# Mutating a minibinder against a KipI family sensor histidine kinase inhibitor

The target is a KipI family sensor histidine kinase inhibitor from Actinomycetes.

Target sequence: MQVLPVGPEALLVDLDGHPDVLGAVAAVGAALRDARERGELPGVVDVVPAARTVLVTAPGDREALREVRALLASVDTAAVPDRAEAGSVELAVHYDGEDLELVARDAGCSVDEVVTLHTGATLTVAFGGFAPGFAYLSGLPAPLQQPRLDTPRPRIPAGAVGVAGEFGGVYPRASPGGWRLLGRLTEDAPVLFDPHRDPPALLQPGTTVRFRDAG

Starting binder: MTIEELGDKLHDAQFDLEEYKKVAEEAKAYAKEHPEYKEVVKYILRAMVSDLQRKAPKDYVVVSRIIKSI

This is the structural model for those sequences.
């Protein structure tokens, strides 16, 4: 674990090289959020986990970062975070994605085997990002851990189901992107982001997600 | 402007850091005018954080300051 300054008001916790990077990110994120909830880090505004890092911001309070460094020295990066039950979500998919044959080729298997691997996985929301309602889903079988497209698409439709790197995900809105597309959610799928719902995002960190082939 | 349109505007701006910071100030103004959406506006601003913190973590501190003021 390396703790790097980001200007005078932020720290980047770098967990790259940890034997369980996503677990370590979760442990560090939980420790910092729990300490802030206990009032121990009053100057900390954001604790932002990502794939290999946690960004901690303390705008207007540089002294808070010394307290963050002190806490980080005692964090057990192998600890399993205490998660409230985040629930399970099943999402029905039409596996008509534009990149199915590309994914199958690079995985060394058939399109039917890609679908079987994707539907057979229990994925977990590791963190959110990119767009409201977007979740990075960890736990992909190794053959589905795919590179991005060489040339990103300028427009991917809402509901598109894809893979990139170690992650799966679903696009909650139309956007540009380089993820390889396996399919699209069915029309009756639950809404990924609803600003009138509490919480607004369907997929929260720790939620398990399974995909089902709707044909 | 709706809360959904604000989210779209922030999402569309995420690839231009100066534009994103400008739209984040608009999000603050929106939260002031629509206090029922205050927490949702903070969520939307944070939702894109993995891309901004990866590309320009110092610029995320500016967004974090805006969130603090909401």
């Amino acid at each position: 674990m390396q703790v790097l300054p980001v200007g005078p008001e932020a720290l980047l916790v770098d967990l790259d090289g940890h034997p369980d990077v996503l677990g370590a990110v979760a442990a560090v994120g939980a420790a910092l959020r729990d300490a802030r909830e206990r009032g121990e880090l009053p100057g900390v505004v954001d604790v932002v986990p990502a794939a290999r890092t946690v960004l901690v911001t303390a705008p207007g309070d540089r002294e808070a970062l010394r307290e963050v460094r002190a806490l980080l020295a005692s964090v057990d990066t192998a600890a399993v975070p205490d998660r409230a039950e985040a629930g399970s979500v099943e999402l029905a998919v039409h596996y008509d994605g534009e990149d199915l044959e590309l994914v199958a080729r690079d995985a060394g298997c058939s399109v039917d085997e890609v679908v079987t691997l994707h539907t057979g996985a229990t994925l977990t929301v590791a963190f959110g990002g990119f767009a409201p309602g977007f979740a990075y889903l960890s736990g992909l079988p190794a053959p589905l851990q795919q590179p991005r497209l060489d040339t990103p698409r300028p427009r991917i439709p809402a509901g598109a189901v894809g893979v990139a790197g170690e992650f799966g995900g679903v696009y909650p809105r139309a956007s540009p992107g380089g993820w390889r597309l396996l399919g699209r959610l069915t029309e009756d799928a639950p809404v990924l982001f609803d600003p009138h719902r509490d919480p607004p995002a369907l997929l929260q960190p720790g939620t398990t997600v399974r995909f089902r082939d709707a044909g | 402007m709706t809360i959904e349109e604000l989210g779209d505007k922030l999402h569309d701006a995420q690839f231009d850091l100066e534009e994103y910071k400008k739209v984040a100030e608009e999000a603050k103004a929106y939260a002031k005018e629509h206090p029922e959406y205050k927490e949702v506006v903070k969520y939307i601003l944070r939702a894109m954080v993995s891309d901004l913190q990866r590309k320009a973590p110092k610029d995320y501190v500016v967004v974090s300051r805006i969130i603090k003021s909401i």

Every structure and binding effect described here is a computed prediction, and none has been measured.

## Step 1: Y30W

Tyr30 sits in the binder's second helix and has no lasting contact with the target. With tryptophan in its place, predicted affinity is lower, so the starting design remains the parent.

Trp30 does not engage the target either. Elsewhere, binder Gln53 gains a hydrogen bond to target Thr53, while binder Tyr60 loses one to target Asp46. Any effect is probably indirect, and the contacts do not clearly explain it.

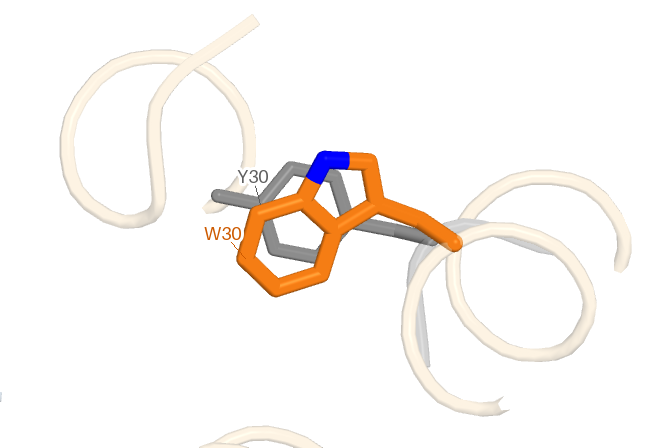
Y30W, with no target residue near enough to draw; in the close-ups, the old side chain is gray, the new one orange and target residues blue. Only one of the repeated predictions is pictured each time, with dashes for its possible hydrogen bonds; only those that persist from model to model count as bonds in the text.

## Step 2: V49R

In the binder's third helix, Val49 rests against target Val48. Replacing it with arginine is predicted to be severely damaging, and the mutation is dropped.

The variant has no reliable predicted placement on the target. A long, charged side chain probably fits poorly where two small hydrophobic groups met, even with target Asp46 nearby.

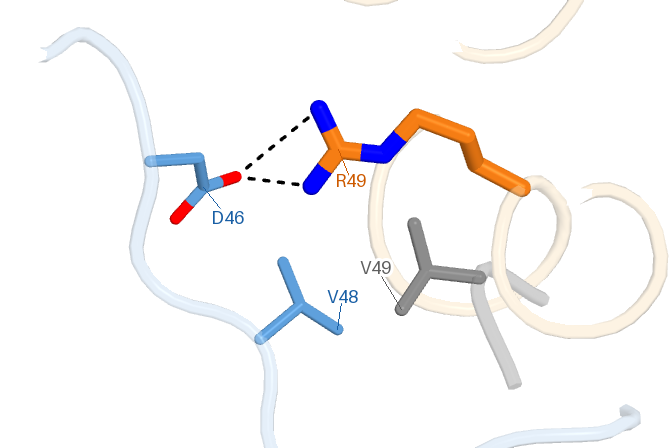
V49R beside target Asp46 and Val48.

## Step 3: S64W

Binder Ser64, in the fourth helix, hydrogen-bonds to target Asp46 and Thr57 and lies against Thr57 and Pro59. Tryptophan here is predicted to weaken binding greatly, and the parent stays.

No dependable arrangement of the complex emerges. The broad, rigid indole may be hard to accommodate, and it is unlikely to reproduce serine's polar contacts.

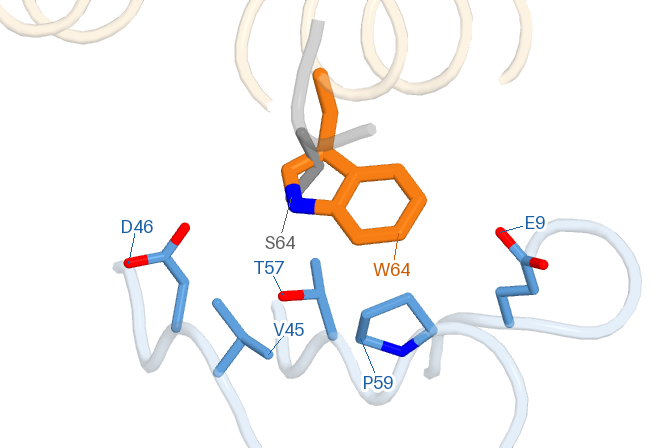
S64W with target Glu9, Val45, Asp46, Thr57 and Pro59.

## Step 4: G7Y, Y37F and S64R

Binder Gly7, in the first helix, only grazes target Arg173. The binder's loop residue Tyr37 leans on target His196 and hydrogen-bonds to it, and Ser64 bonds to target Asp46 and Thr57. Together, the three mutations are predicted to stabilize the complex, and this design becomes the parent.

Tyr7 now lies against target Pro132, Arg173 and Phe193. Phe37 stays on His196 without the hydrogen bond, and Arg64 forms a salt bridge with Asp46. Binder His11 and Ser50 gain hydrogen bonds to the target backbone at Ala174 and Phe130, respectively, while binder Asp12 and Arg46 lose their salt bridges. Filling the space beside glycine and pairing opposite charges are both plausible benefits, but this step cannot separate them.

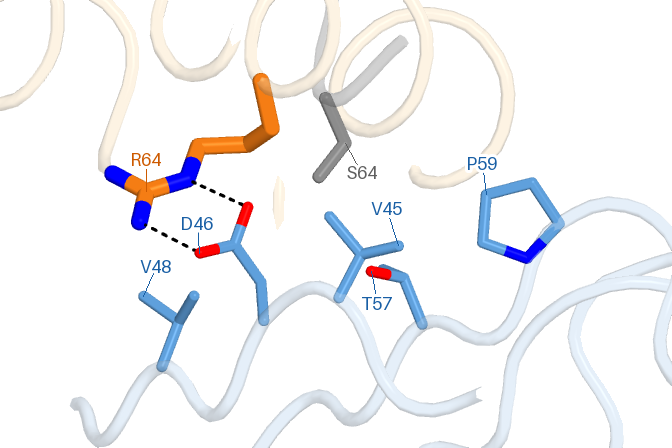
S64R with target Val45, Asp46, Val48, Thr57 and Pro59.

## Step 5: A47L, M48R and D51E

All three positions belong to the binder's third helix. Ala47 touches target Pro132 and shares a backbone-to-backbone hydrogen bond with Phe130. Met48 also touches Pro132, and Asp51 brushes target Phe130 and Tyr136. Predicted affinity is much lower for the combination, which is set aside.

Leu47 reaches target Gly129, Ala131 and Pro132 but loses the backbone bond, and Arg48 makes no persistent contact. Glu51 bonds to the Phe130 backbone, while binder Gln14 and Ser50 stop doing so. The helix may sit differently on this target loop, though no single mutation can be blamed.

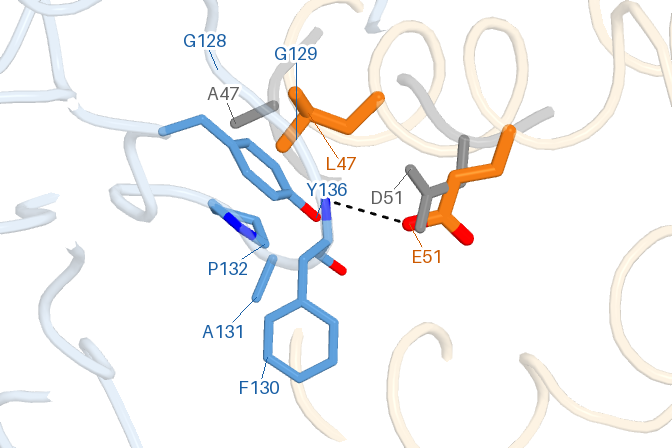
A47L and D51E with target Gly128 through Pro132 and Tyr136.

## Step 6: F37E, Q53A and P57A

Binder Phe37 rests on target His196. Gln53, in the third helix, touches target Leu55 and hydrogen-bonds to the backbone of target Val48, while Pro57, in the fourth, meets target Val6. The triple mutation is predicted to destabilize the complex sharply and is not kept.

How the chains would meet becomes uncertain. Losing an aromatic ring, a hydrogen-bonding amide and a rigid proline at once probably removes support from several parts of the interface.

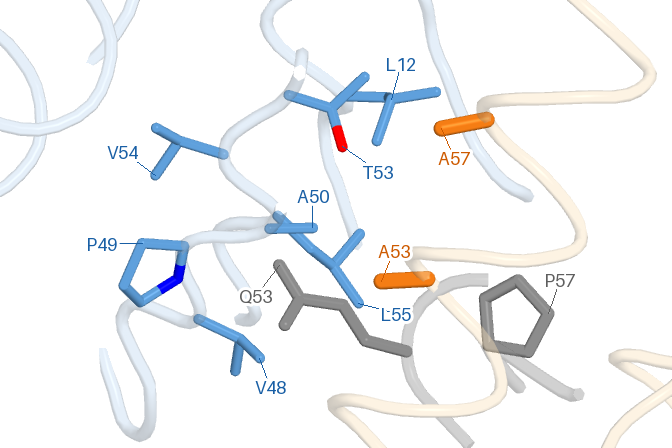
Q53A and P57A with target Leu12, Val48, Pro49, Ala50, Thr53, Val54 and Leu55.

## Step 7: Y7I, F15S and P57L

In the parent, Tyr7 covers target Pro132, Arg173 and Phe193, the loop residue Phe15 touches target Phe130 and Pro176, and Pro57 contacts target Val6. These mutations are predicted to be very damaging, so the parent is unchanged.

The prediction offers no trustworthy complex to inspect. Two aromatic faces are gone, and neither isoleucine nor serine offers a similar flat surface. That is a possible cause, but the proline replacement could also contribute.

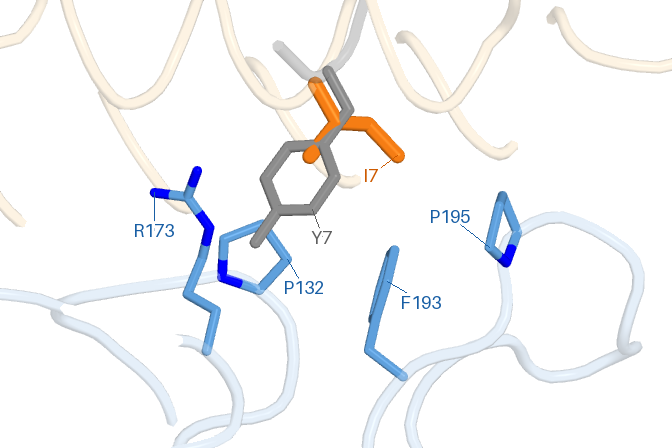
Y7I with target Pro132, Arg173, Phe193 and Pro195.

## Step 8: A47G, Q53A and K68R

Binder Ala47 meets target Pro132 and the Phe130 backbone, and binder Gln53 meets target Leu55 and the Val48 backbone. Lys68, in the fourth helix, forms a salt bridge with target Asp46 but also lies near the like-charged target Arg36. Predicted affinity is far lower with the three replacements, and they are discarded.

The binder's position cannot be predicted with confidence. Glycine removes a methyl group and tends to loosen helices, and alanine cannot supply glutamine's side-chain hydrogen bonds. Arginine preserves the charge at position 68, but its own effect is unknown.

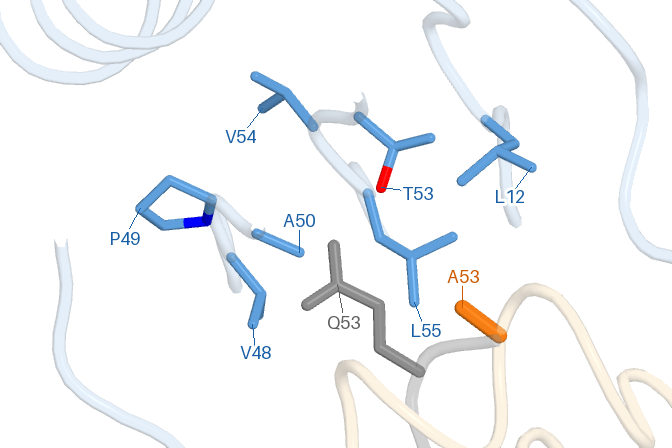
Q53A with target Leu12, Val48, Pro49, Ala50, Thr53, Val54 and Leu55.

## Step 9: H11F

His11, in the binder's first helix, lies against target Arg173 and hydrogen-bonds to the backbone of Ala174. Phenylalanine is predicted to weaken binding, and histidine is retained.

Phe11 touches target Arg173 and Ser175, but its ring cannot make the hydrogen bond. One helical turn away, binder Gln14 also loses its bond to the target's Phe130 backbone. A larger, nonpolar ring may disturb the local polar arrangement.

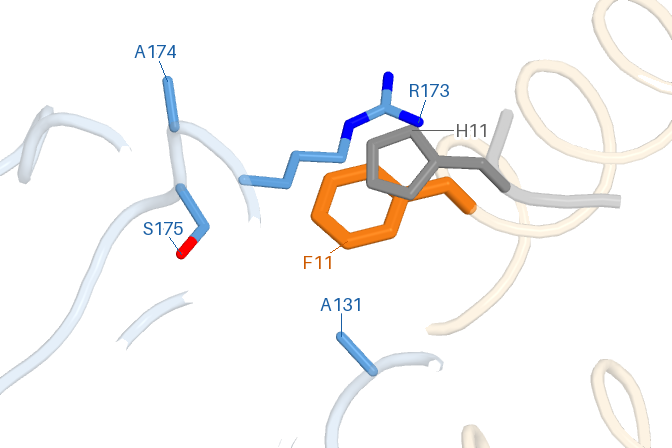
H11F with target Ala131, Arg173, Ala174 and Ser175.

## Step 10: A47V

Binder Ala47 presents a methyl group to target Pro132 while its backbone bonds to that of Phe130. Valine is predicted to be advantageous, and the variant takes over as the parent.

Val47 keeps the backbone bond and extends its contacts to target Gly129 and Ala131. Farther along the helix, binder Gln53 gains contacts with target Leu12 and Ala50 and a hydrogen bond to the Leu55 backbone. Valine seems to fill spare room without pushing the backbones apart. Leucine, in the step 5 combination, reached the same residues but did not preserve the bond.

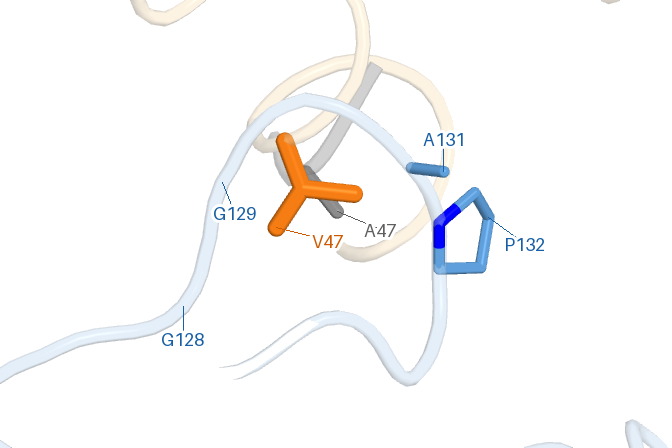
A47V with target Gly128, Gly129, Ala131 and Pro132.

## Step 11: H11F

In the new parent, binder His11 touches target Arg173 and Ser175, without the earlier bond to Ala174. With phenylalanine, predicted affinity is again lower, so His11 stays.

Phe11 touches the same residues, so the Ala174 bond cannot explain both results. The shared feature is the loss of binder Gln14's hydrogen bond to target Phe130, which suggests that histidine helps its neighbor stay in position. Here binder Pro57 also loses contact with target Leu12.

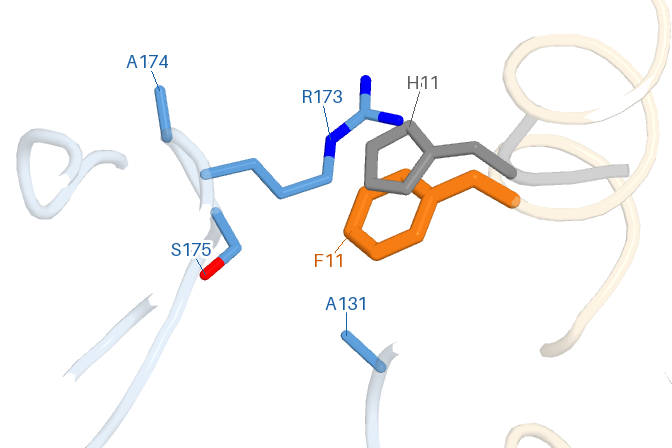
H11F in the Val47 background, with target Ala131, Arg173, Ala174 and Ser175.

## Step 12: F15Y, V47I and R64G

Binder Phe15 touches target Pro176, and Val47 fits against the target's Gly129 to Pro132 loop, bonding to its backbone. Arg64 pairs with target Asp46 and lies along Val48. The set is predicted to destabilize the complex severely and is not carried forward.

Neither Tyr15 nor Gly64 holds a contact with the target. Ile47 reaches as far as target Gly128 but, like leucine, lacks the backbone bond to Phe130. This hints at a size limit at position 47, although the missing Arg64 salt bridge could matter as much. Binder Arg46 picks up a salt bridge to target Asp46, evidently without making up for the losses.

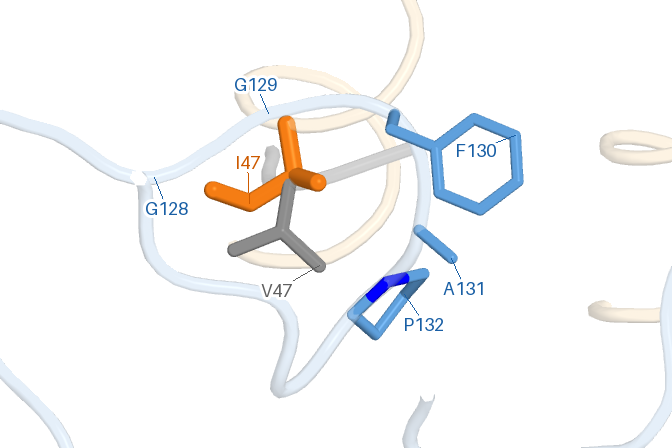
V47I with target Gly128, Gly129, Phe130, Ala131 and Pro132.

## Step 13: I44L, R54L and K58L

In the binder's third helix, Ile44 contacts target Pro132 and Phe193, while Arg54 forms salt bridges with target Asp14 and Asp16 and touches Thr53. Lys58, in the fourth helix, rests on target Val6. Making all three leucine is predicted to weaken binding substantially, and the parent stands.

Leu44 and Leu58 keep their predecessors' partners, but Leu54 only skims target Leu12 and Asp14. Binder Gln53 and Pro57 also lose some contacts. Removing the positive charge from an acidic patch is the likeliest cause, though it is not tested alone.

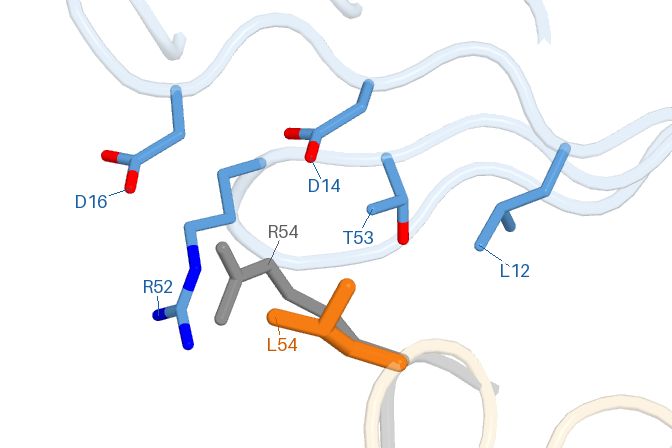
R54L with target Leu12, Asp14, Asp16, Arg52 and Thr53.

## Step 14: Y43R

Tyr43, in the binder's third helix, sets its ring against target Pro132 and Phe193 and hydrogen-bonds to the Gly133 backbone. Arginine is predicted to be highly damaging and is rejected.

The variant finds no convincing binding arrangement. Arginine can donate hydrogen bonds, but its flexible, charged side chain is probably a poor substitute for a ring on this largely hydrophobic surface.

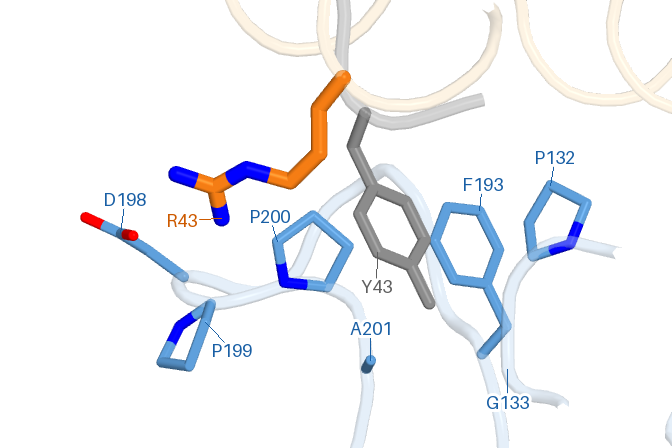
Y43R with target Pro132, Gly133, Phe193 and Asp198 through Ala201.

## Step 15: Y7R

Binder Tyr7 spans target Pro132, Arg173 and Phe193. Predicted affinity is much lower with arginine, so tyrosine remains.

There is no reliable model of the bound variant. The mutation likely gives up aromatic packing while bringing a positive charge close to target Arg173. Because position 7 changes alone, this step shows that the prediction is sensitive to the residue there, though it cannot separate shape from charge.

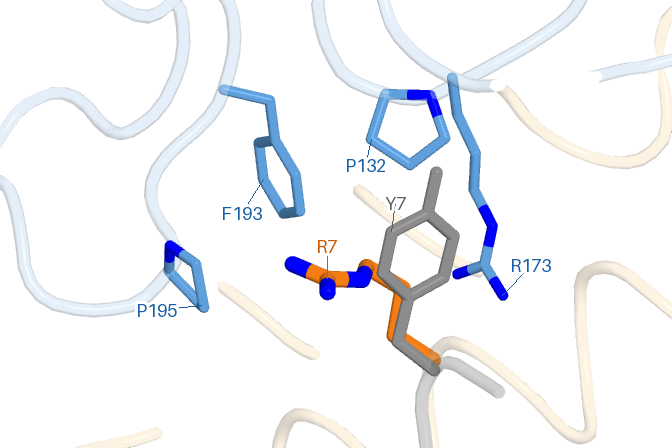
Y7R laid onto the parent's pose, with target Pro132, Arg173, Phe193 and Pro195.

## Step 16: Y43F

This mutation removes only the hydroxyl from binder Tyr43, the residue that touches target Pro132 and Phe193 and bonds to the Gly133 backbone. It is predicted to destabilize the complex greatly, and the parent is kept.

Phe43 retains the ring contacts and adds target Pro200 and Ala201, but the hydrogen bond is gone. Together with Y43R, this suggests that the site needs both an aromatic ring and a precisely placed polar tip.

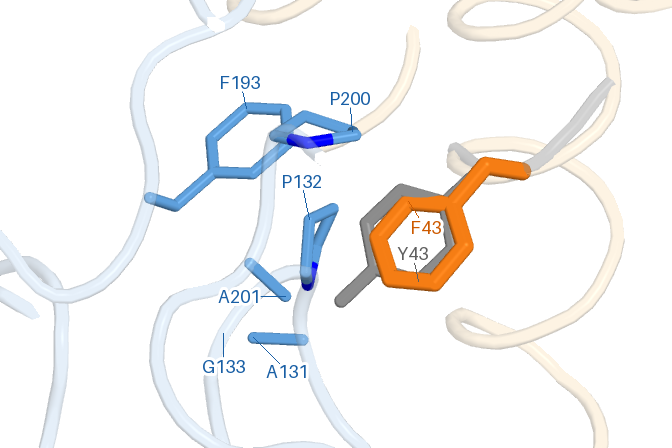
Y43F with target Ala131, Pro132, Gly133, Phe193, Pro200 and Ala201.

## Step 17: F37Y

Binder Phe37 lies against target His196, and this mutation restores the starting tyrosine. It is predicted to be tolerated, with essentially no change in binding, so the parent keeps Phe37.

Tyr37 maintains the ring contact and regains the hydrogen bond to His196. Unlike the hydroxyl at position 43, this one seems to add little, perhaps because water can satisfy it equally well. Y37F was therefore probably not the source of the gain in step 4.

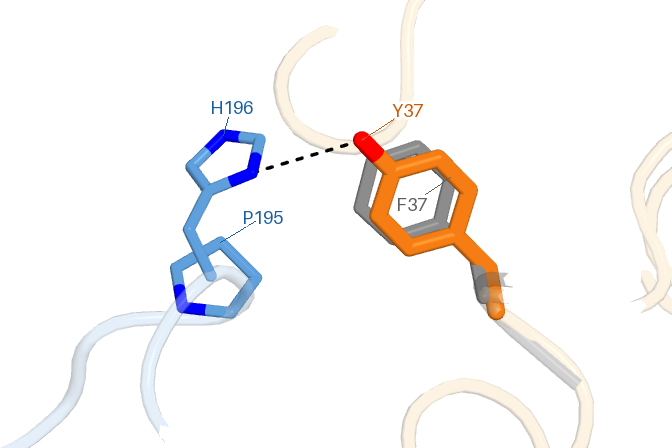
F37Y with target Pro195 and His196.

## Step 18: Y7M, Q53A and P57A

Binder Tyr7 contacts target Pro132, Arg173 and Phe193, and Pro57 touches target Val6 and Leu12. Binder Gln53 lies against target Leu12, Ala50 and Leu55, with hydrogen bonds to Thr53 and the backbones of Val48 and Leu55. The combination is predicted to weaken binding drastically and is not adopted.

The bound arrangement is too uncertain to interpret. Methionine lacks tyrosine's flat face, and alanine cannot sustain the Gln53 network. Every variant carrying Q53A fares poorly in the predictions, but each has other mutations too, so glutamine's importance remains an inference.

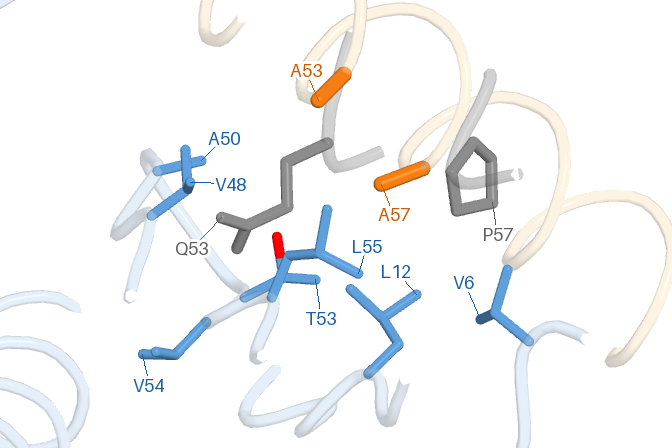
Q53A and P57A with target Val6, Leu12, Val48, Ala50, Thr53, Val54 and Leu55.

## The best design and what the target asks of a binder

The best design comes from step 10 and carries G7Y, Y37F, A47V and S64R. Its predicted affinity is far higher than that of the starting binder, and its interface is modelled with confidence.

Final binder: MTIEELYDKLHDAQFDLEEYKKVAEEAKAYAKEHPEFKEVVKYILRVMVSDLQRKAPKDYVVVRRIIKSI

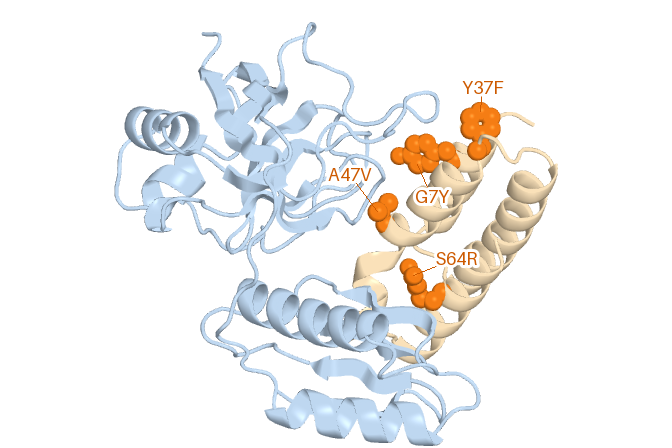
The whole final complex, with the target pale blue, the binder pale orange and the side chains that differ from the start as orange spheres.

The predictions favor a close fit around the target's Gly129 to Gly133 loop and nearby Phe193. On the binder, that means tyrosine at position 43, with both ring and hydroxyl, and valine at 47, which adds packing while preserving the backbone bond to target Phe130. Tyr7, Ile44 and Met48 complete the cover over target Pro132. Histidine is preferred to phenylalanine at binder position 11, whereas either phenylalanine or tyrosine serves at 37.

Across the rest of the interface, the evidence comes mostly from combined mutations. It favors keeping binder Gln53 for its hydrogen bonds to the target's strands, Arg54 opposite target Asp14 and Asp16, and Arg64 opposite target Asp46. Binder Phe15 and Pro57 supply nonpolar contacts that are probably worth preserving.

The predictions argue against arginine at binder positions 7, 43 and 49, tryptophan at 30 and 64 and, less certainly, anything larger than valine at 47. Above all, they discourage trading hydrogen bonds to the target's backbone for extra hydrophobic contact.